The starting design was a 112-residue nanobody that sat against loops and a helical stretch of a yippee-like protein from the grass family (Poaceae). All structures and binding effects here are model predictions, and experiments might show something different.

Target: MAAATTPEENAAAAAAVDAITETTNRFTVNTDAAGAGPLKLDDVDGNVYSCKRCGTLLAVADDIVSKSFHCKNGKAYLFDNVVNVTVGEKEDRMTITGMYSVSDIFCVGCGEIVGWKYEAAHERSQKYKEGKFVLERYQLLGAE

Starting nanobody: EVQLVESGGGLVQAGGSLRLSCVASGITISDNLMAWYRQPPGNERDWVATIALKSPYYADSVKGRFTVSRDNAKNTLYLQMNSLEPEDTATYYCWDEYHGIWGQGTLVTVSS

The two are predicted to dock like this:
Amino acid sequence: MAAATTPEENAAAAAAVDAITETTNRFTVNTDAAGAGPLKLDDVDGNVYSCKRCGTLLAVADDIVSKSFHCKNGKAYLFDNVVNVTVGEKEDRMTITGMYSVSDIFCVGCGEIVGWKYEAAHERSQKYKEGKFVLERYQLLGAE
Amino acid sequence: EVQLVESGGGLVQAGGSLRLSCVASGITISDNLMAWYRQPPGNERDWVATIALKSPYYADSVKGRFTVSRDNAKNTLYLQMNSLEPEDTATYYCWDEYHGIWGQGTLVTVSS
């Protein structure tokens, strides 16, 4: 079971990790409990994506479906699963690939919008998106 | 220069198989959302299959008969088409969603 499999487990873990992650991953990468020397950022963060603003764990790399999304603020990634978010109201959204029903998603740690969830896709070619989540890359800490 | 080049089309009897290739040059397709579309004679272009980073997705009309795959070392997208039917007759195009580019197409004709 991955560490990010349920919202409640992730919320509790994210709160504890949030305090440690802000210190360890962003600003104290030269600290190592084993005494070997400073931890490198890629040694700690290679497989997770967290909220840029508050450090809350949001997703893991194994859940990436596609890195080929764009929004007005730059790149976005499609994930099979996202944790530690609240889901807003459904709304219809027309895009260049057709009509969707989507819900904005908000980080539980800071309340910022971090992306959206696809509730329904009207075009057959786009149905693979249903139930999946988009996180805007500029909102994330994590590997490209 | 950036291009996608499809090949492998031709004339085949109903029930037969073909494997289409789409070779990319000037770009790397290994992480891209890539798709196959087809345009039957006198009809609009219609979606066939998509391959995301890991997972394939198929139109209902080809599910179980067609397989999309990618060989990252050869920078090539494939479409394996089995149990072909006359209704599969079309020009087949590959599409790179990330770069927004289409190939030139390769004609598949399935005779009854």

Numbering ran sequentially along each chain, without an antibody scheme. Binder Leu53, in CDR2, paired its backbone with that of target Val65, and binder Tyr98, in CDR3, lay against Ser68 and His70 further along the same target loop. On the target helix, Tyr128 met binder Leu33 (CDR1) and Tyr57 (CDR2), while Arg124 met framework residues Asp46 and Trp47.

The first variant was N32L+L53N. Binder Asn32 had grazed target Ser68, and Leu53 had rested against target Ile64. The predicted outcome was a greatly destabilized complex. No reliable binding mode emerged, perhaps because polar asparagine suited Ile64 poorly, though either mutation could have been responsible.

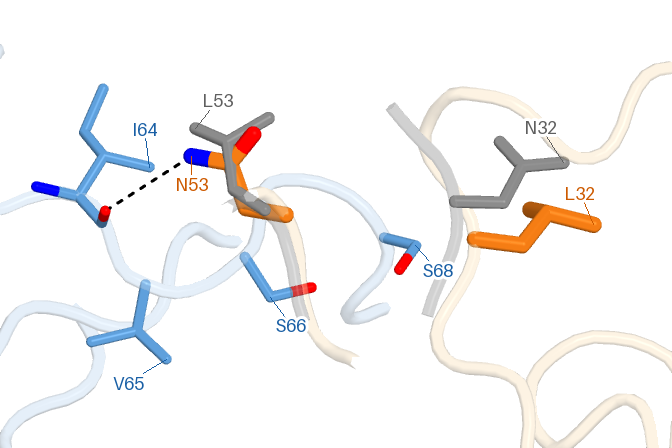
L53N and N32L near target Ile64, Val65, Ser66 and Ser68, with old side chains gray, new ones orange and target residues blue. The close-ups each come from a single predicted structure, whose polar contacts are dashed; a bond that most other predictions lack is treated as absent in the text.

L53F changed only that leucine, the neighbor of target Ile64 and Val65. The variant was modelled as a severely compromised binder. It could not be placed with confidence, suggesting that hydrophobicity alone was insufficient and a rigid ring fitted badly.

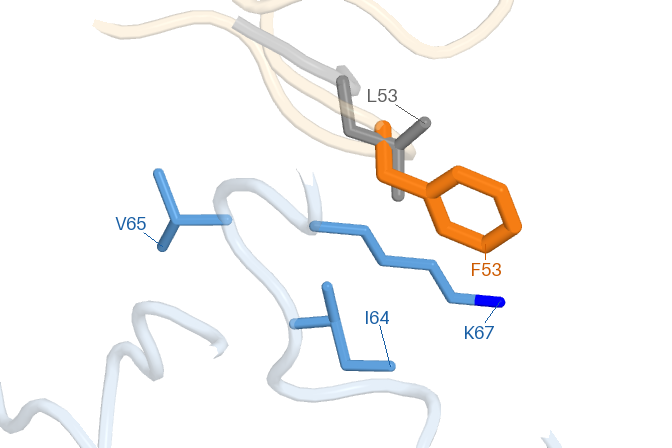
L53F beside target Ile64, Val65 and Lys67.

L53Y put tyrosine at the same spot by target Ile64. Owing to this mutation, the computed complex weakened sharply. Its arrangement was again uncertain, and aromatic bulk may have disturbed the backbone pairing.

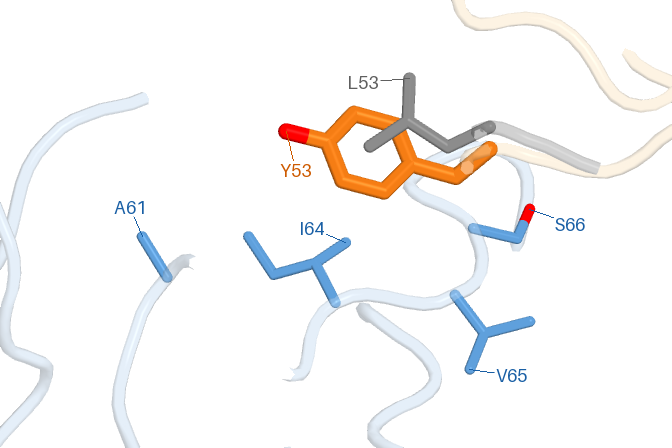
L53Y overlaid on the earlier pose, with target Ala61, Ile64, Val65 and Ser66.

N32D+P56G+G100N altered all three CDRs. Binder Asn32 had brushed target Ser68, while Pro56 and Gly100 had no lasting contacts. The predicted outcome was a more stable complex, and this became the best design so far. Asn100 now leaned on target Ile96, Asp32 still only brushed Ser68, and binder Leu33 lost its backbone hydrogen bond to Ser68. The added CDR3 contact may have helped, but no mutation was tested alone.

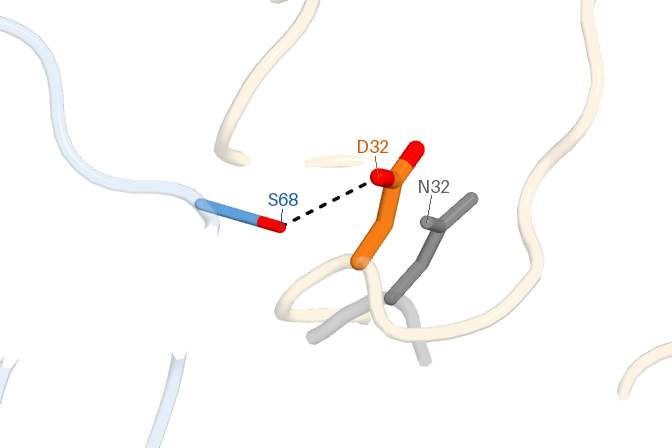
N32D next to target Ser68.

On that background, D32N+L33A+Y57F restored the asparagine near target Ser68, shortened a leucine touching target Ser66, Phe69 and Tyr128, and removed a hydroxyl from the ring against Tyr128. The variant behaved in the model as a much poorer binder. Ala33 made a backbone hydrogen bond to Ser68, Phe57 touched target Val65 and Tyr128, and binder Glu97 hydrogen-bonded to Tyr128. These gains apparently could not offset losing the leucine's packing and a salt bridge from binder Lys54 to target Asp62.

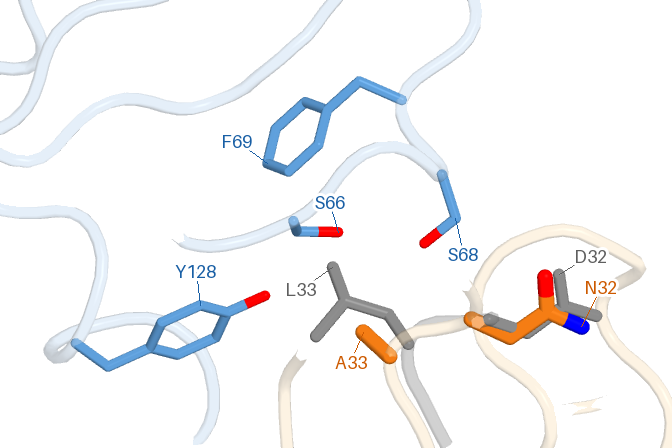
L33A and D32N with target Ser66, Ser68, Phe69 and Tyr128.

L53I moved the branch point of the side chain lying on target Ile64. With this mutation, the predicted complex weakened. Ile53 kept the backbone bond but left Ile64 for target Val65, Ser66 and Lys67. Branching nearer the backbone may have been awkward in this version of CDR2.

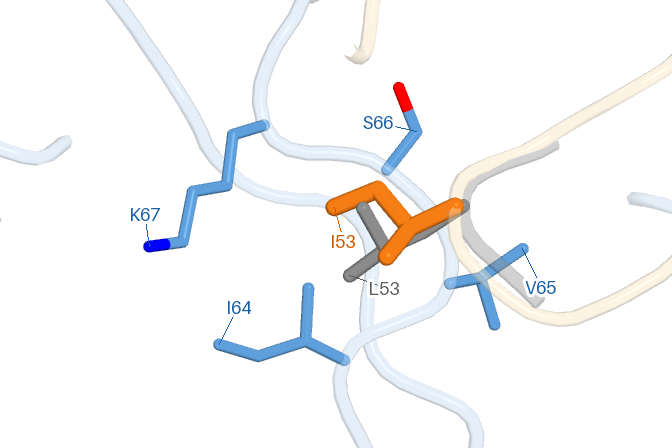
L53I alongside target Ile64, Val65, Ser66 and Lys67.

L33A+Y57L+N100Y replaced two binder residues flanking target Tyr128 and the one on target Ile96. The computed result was strong destabilization. No dependable pose remained, plausibly because two smaller side chains left Tyr128 poorly covered.

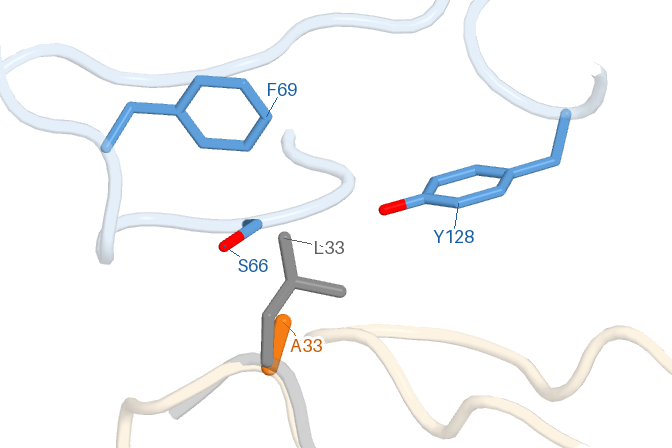
L33A overlaid on the earlier pose, with target Ser66, Phe69 and Tyr128.

Next came T50I+E97S. Binder Thr50 had touched target Tyr128, while Glu97 had lain against target Thr97 and formed a salt bridge with Lys129. The variant was predicted to be a badly compromised binder, with no clear placement. Serine is too short and uncharged to replace that bridge, although crowding by Ile50 could also have mattered.

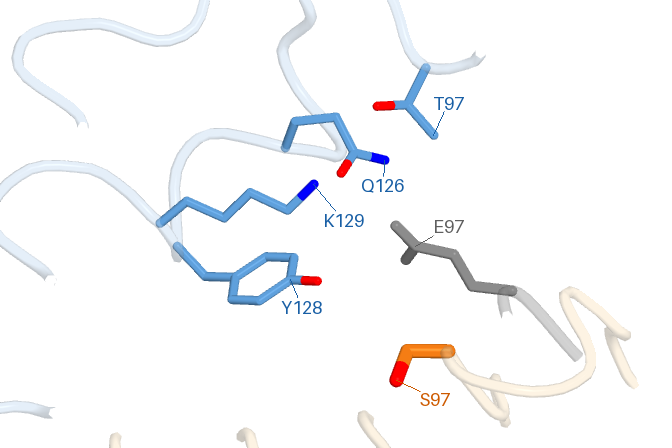
E97S among target Thr97, Gln126, Tyr128 and Lys129.

Y57M+N100Y exchanged the ring on target Tyr128 and the asparagine on target Ile96. Owing to the pair, the modelled complex weakened greatly and lacked a trustworthy geometry. Binder Leu33 was intact this time, pointing to the lost ring at 57, the added bulk at 100, or both.

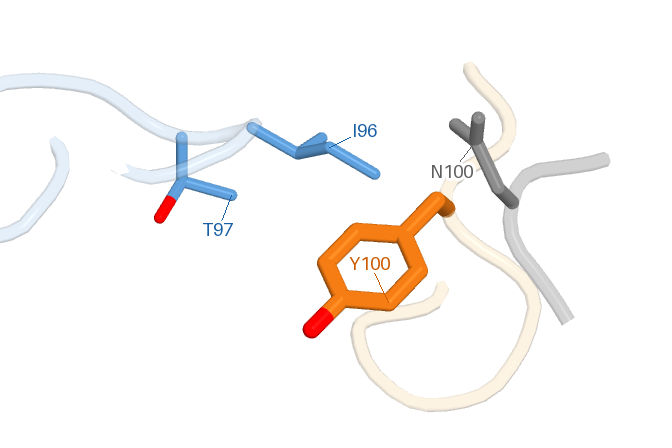
N100Y near target Ile96 and Thr97.

D32S+L53Y+Y98L changed three contacts along the target loop: Asp32 had skimmed Ser68, Leu53 had met Ile64 and Val65, and Tyr98 had covered Ser68 and His70. The predicted outcome was a far less stable complex. No convincing pose was found, as with L53Y alone, so that mutation may have been enough.

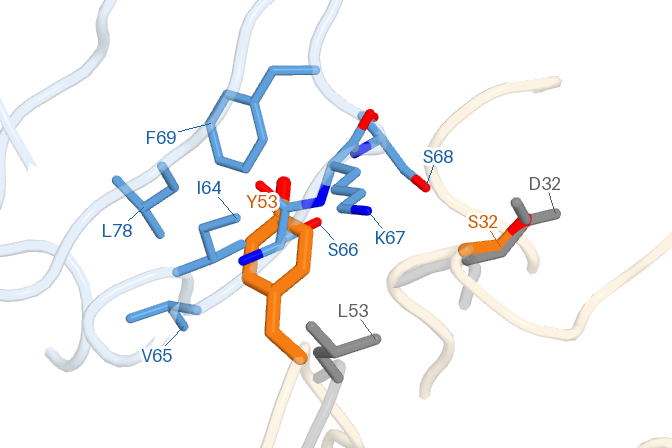
L53Y and D32S overlaid on the earlier pose, with target Ile64 through Phe69 and Leu78.

A52G removed a CDR2 methyl group that had pressed on target Val65. The variant was modelled as a greatly improved binder and became the best design so far. Gly52 scarcely reached Val65, and binder Trp47 left target Arg124. However, binder Asp31 now lay against target Lys67 and gained backbone hydrogen bonds with it and Ser66. Glycine's small size or flexibility probably let CDR1 settle against the target loop, so that giving up one local contact bought several elsewhere.

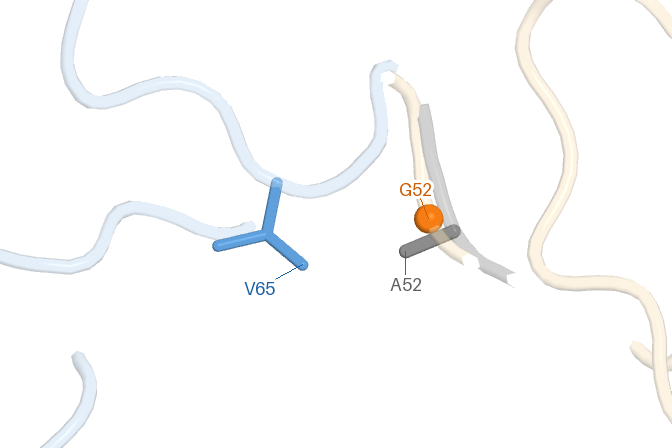
A52G beside target Val65.

T28D+L53I was built on the Gly52 design. Binder Thr28 had no persistent contact, while Leu53 had touched target Ile64, Val65 and Ser66. Owing to these mutations, the predicted complex strengthened, and both were carried forward. Asp28 found no steady partner, and Ile53 kept the backbone bond and the packing on Val65 and Ser66, so the contacts did not explain the gain. Since L53I had been unfavorable earlier, either the neighboring glycine accommodated it or Asp28 helped indirectly.

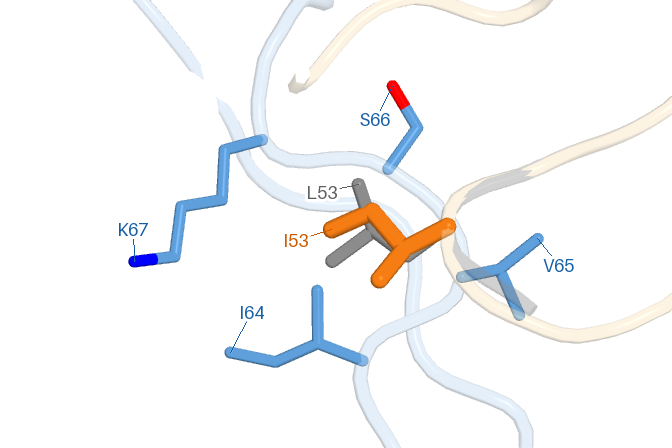
L53I with target Ile64, Val65, Ser66 and Lys67.

D31Q+Y57L replaced the aspartate bonded to target Ser66 and Lys67, and the tyrosine lying on target Tyr128 and Lys132. The computed outcome was severe destabilization, without a well-defined binding mode. Leucine may have been a poor substitute for a flat ring, though glutamine could also have unsettled CDR1.

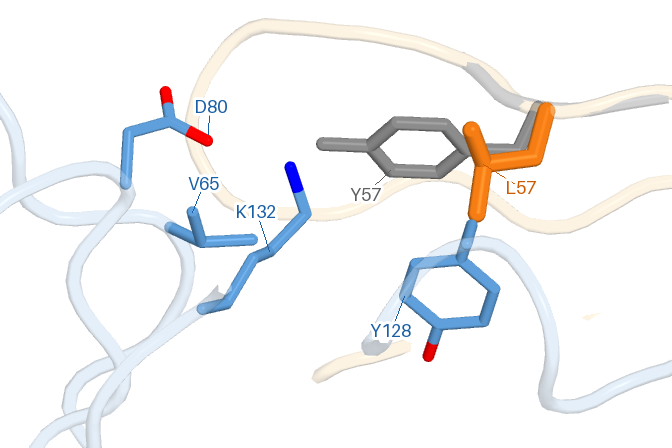
Y57L overlaid on the earlier pose, with target Val65, Asp80, Tyr128 and Lys132.

D32H+Y57I+E97W changed that tyrosine along with binder Asp32, by now hydrogen-bonded to target Ser68, and Glu97, the partner of target Lys129. The variant was predicted to bind far more poorly, and its position was unresolved. Losing two carboxylates and the ring at 57 offered several possible causes that could not be separated.

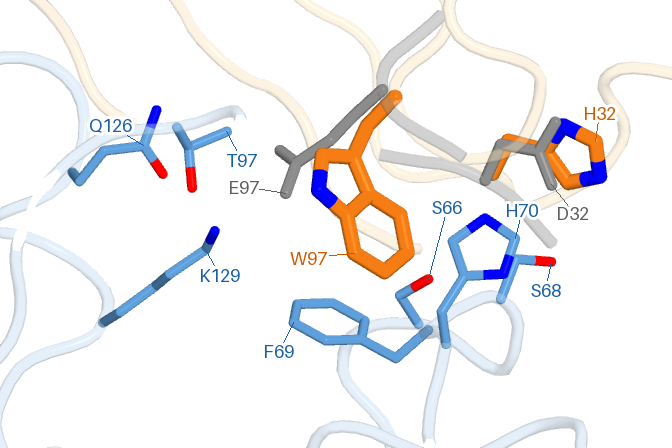
E97W and D32H overlaid on the earlier pose, with target residues including Ser68, His70, Thr97 and Lys129.

D32E+Y98L lengthened the acid bonded to target Ser68 and replaced a tyrosine that had spanned target Ser68, Phe69, His70 and Lys75. With these mutations, the modelled complex weakened substantially. Glu32 had no steady contact, Leu98 reached only Ser68, and binder Asp31 lost its hold on the loop. Binder Tyr37 gained a contact with target Ser125, as did Trp47 and Glu97 with Tyr128, suggesting an unprofitable shift toward the helix.

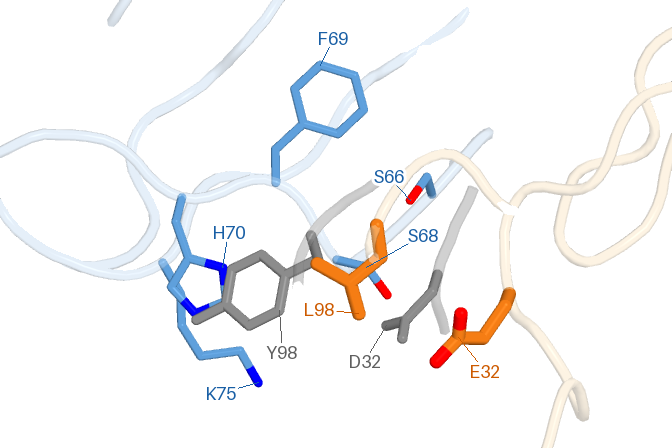
Y98L and D32E with target Ser66, Ser68, Phe69, His70 and Lys75.

The best design overall carried T28D+N32D+A52G+L53I+P56G+G100N and was predicted to bind far better than the start.

Final nanobody: EVQLVESGGGLVQAGGSLRLSCVASGIDISDDLMAWYRQPPGNERDWVATIGIKSGYYADSVKGRFTVSRDNAKNTLYLQMNSLEPEDTATYYCWDEYHNIWGQGTLVTVSS

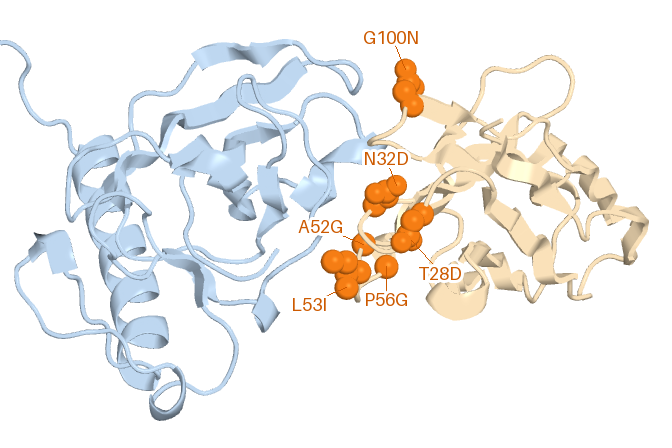
The whole final complex, with the target pale blue, the binder pale orange and side chains that differ from the start as orange spheres.

Taken together, the predictions favored a binder that held the target's Val65 to His70 loop through backbone hydrogen bonds from positions 31, 53 and 98. The clearest side-chain preferences were glycine at 52 and a branched aliphatic residue at 53, with isoleucine favored only alongside Gly52 and Asp28. Aspartates at 31 and 32 and a broad tyrosine ring at 98 completed that grip. Around target Tyr128, the favored binder residues were Leu33, Thr50 and Tyr57. Binder Lys54 and Glu97 supplied opposite charges for target Asp62 and Lys129, and Asn100 met target Ile96.

The predictions argued against aromatic rings at binder position 53. Less certainly, because these mutations came in combinations, they also disfavored asparagine at 53, trimming Leu33, replacing Tyr57 or Tyr98, removing the charge at 97, and tyrosine at 100.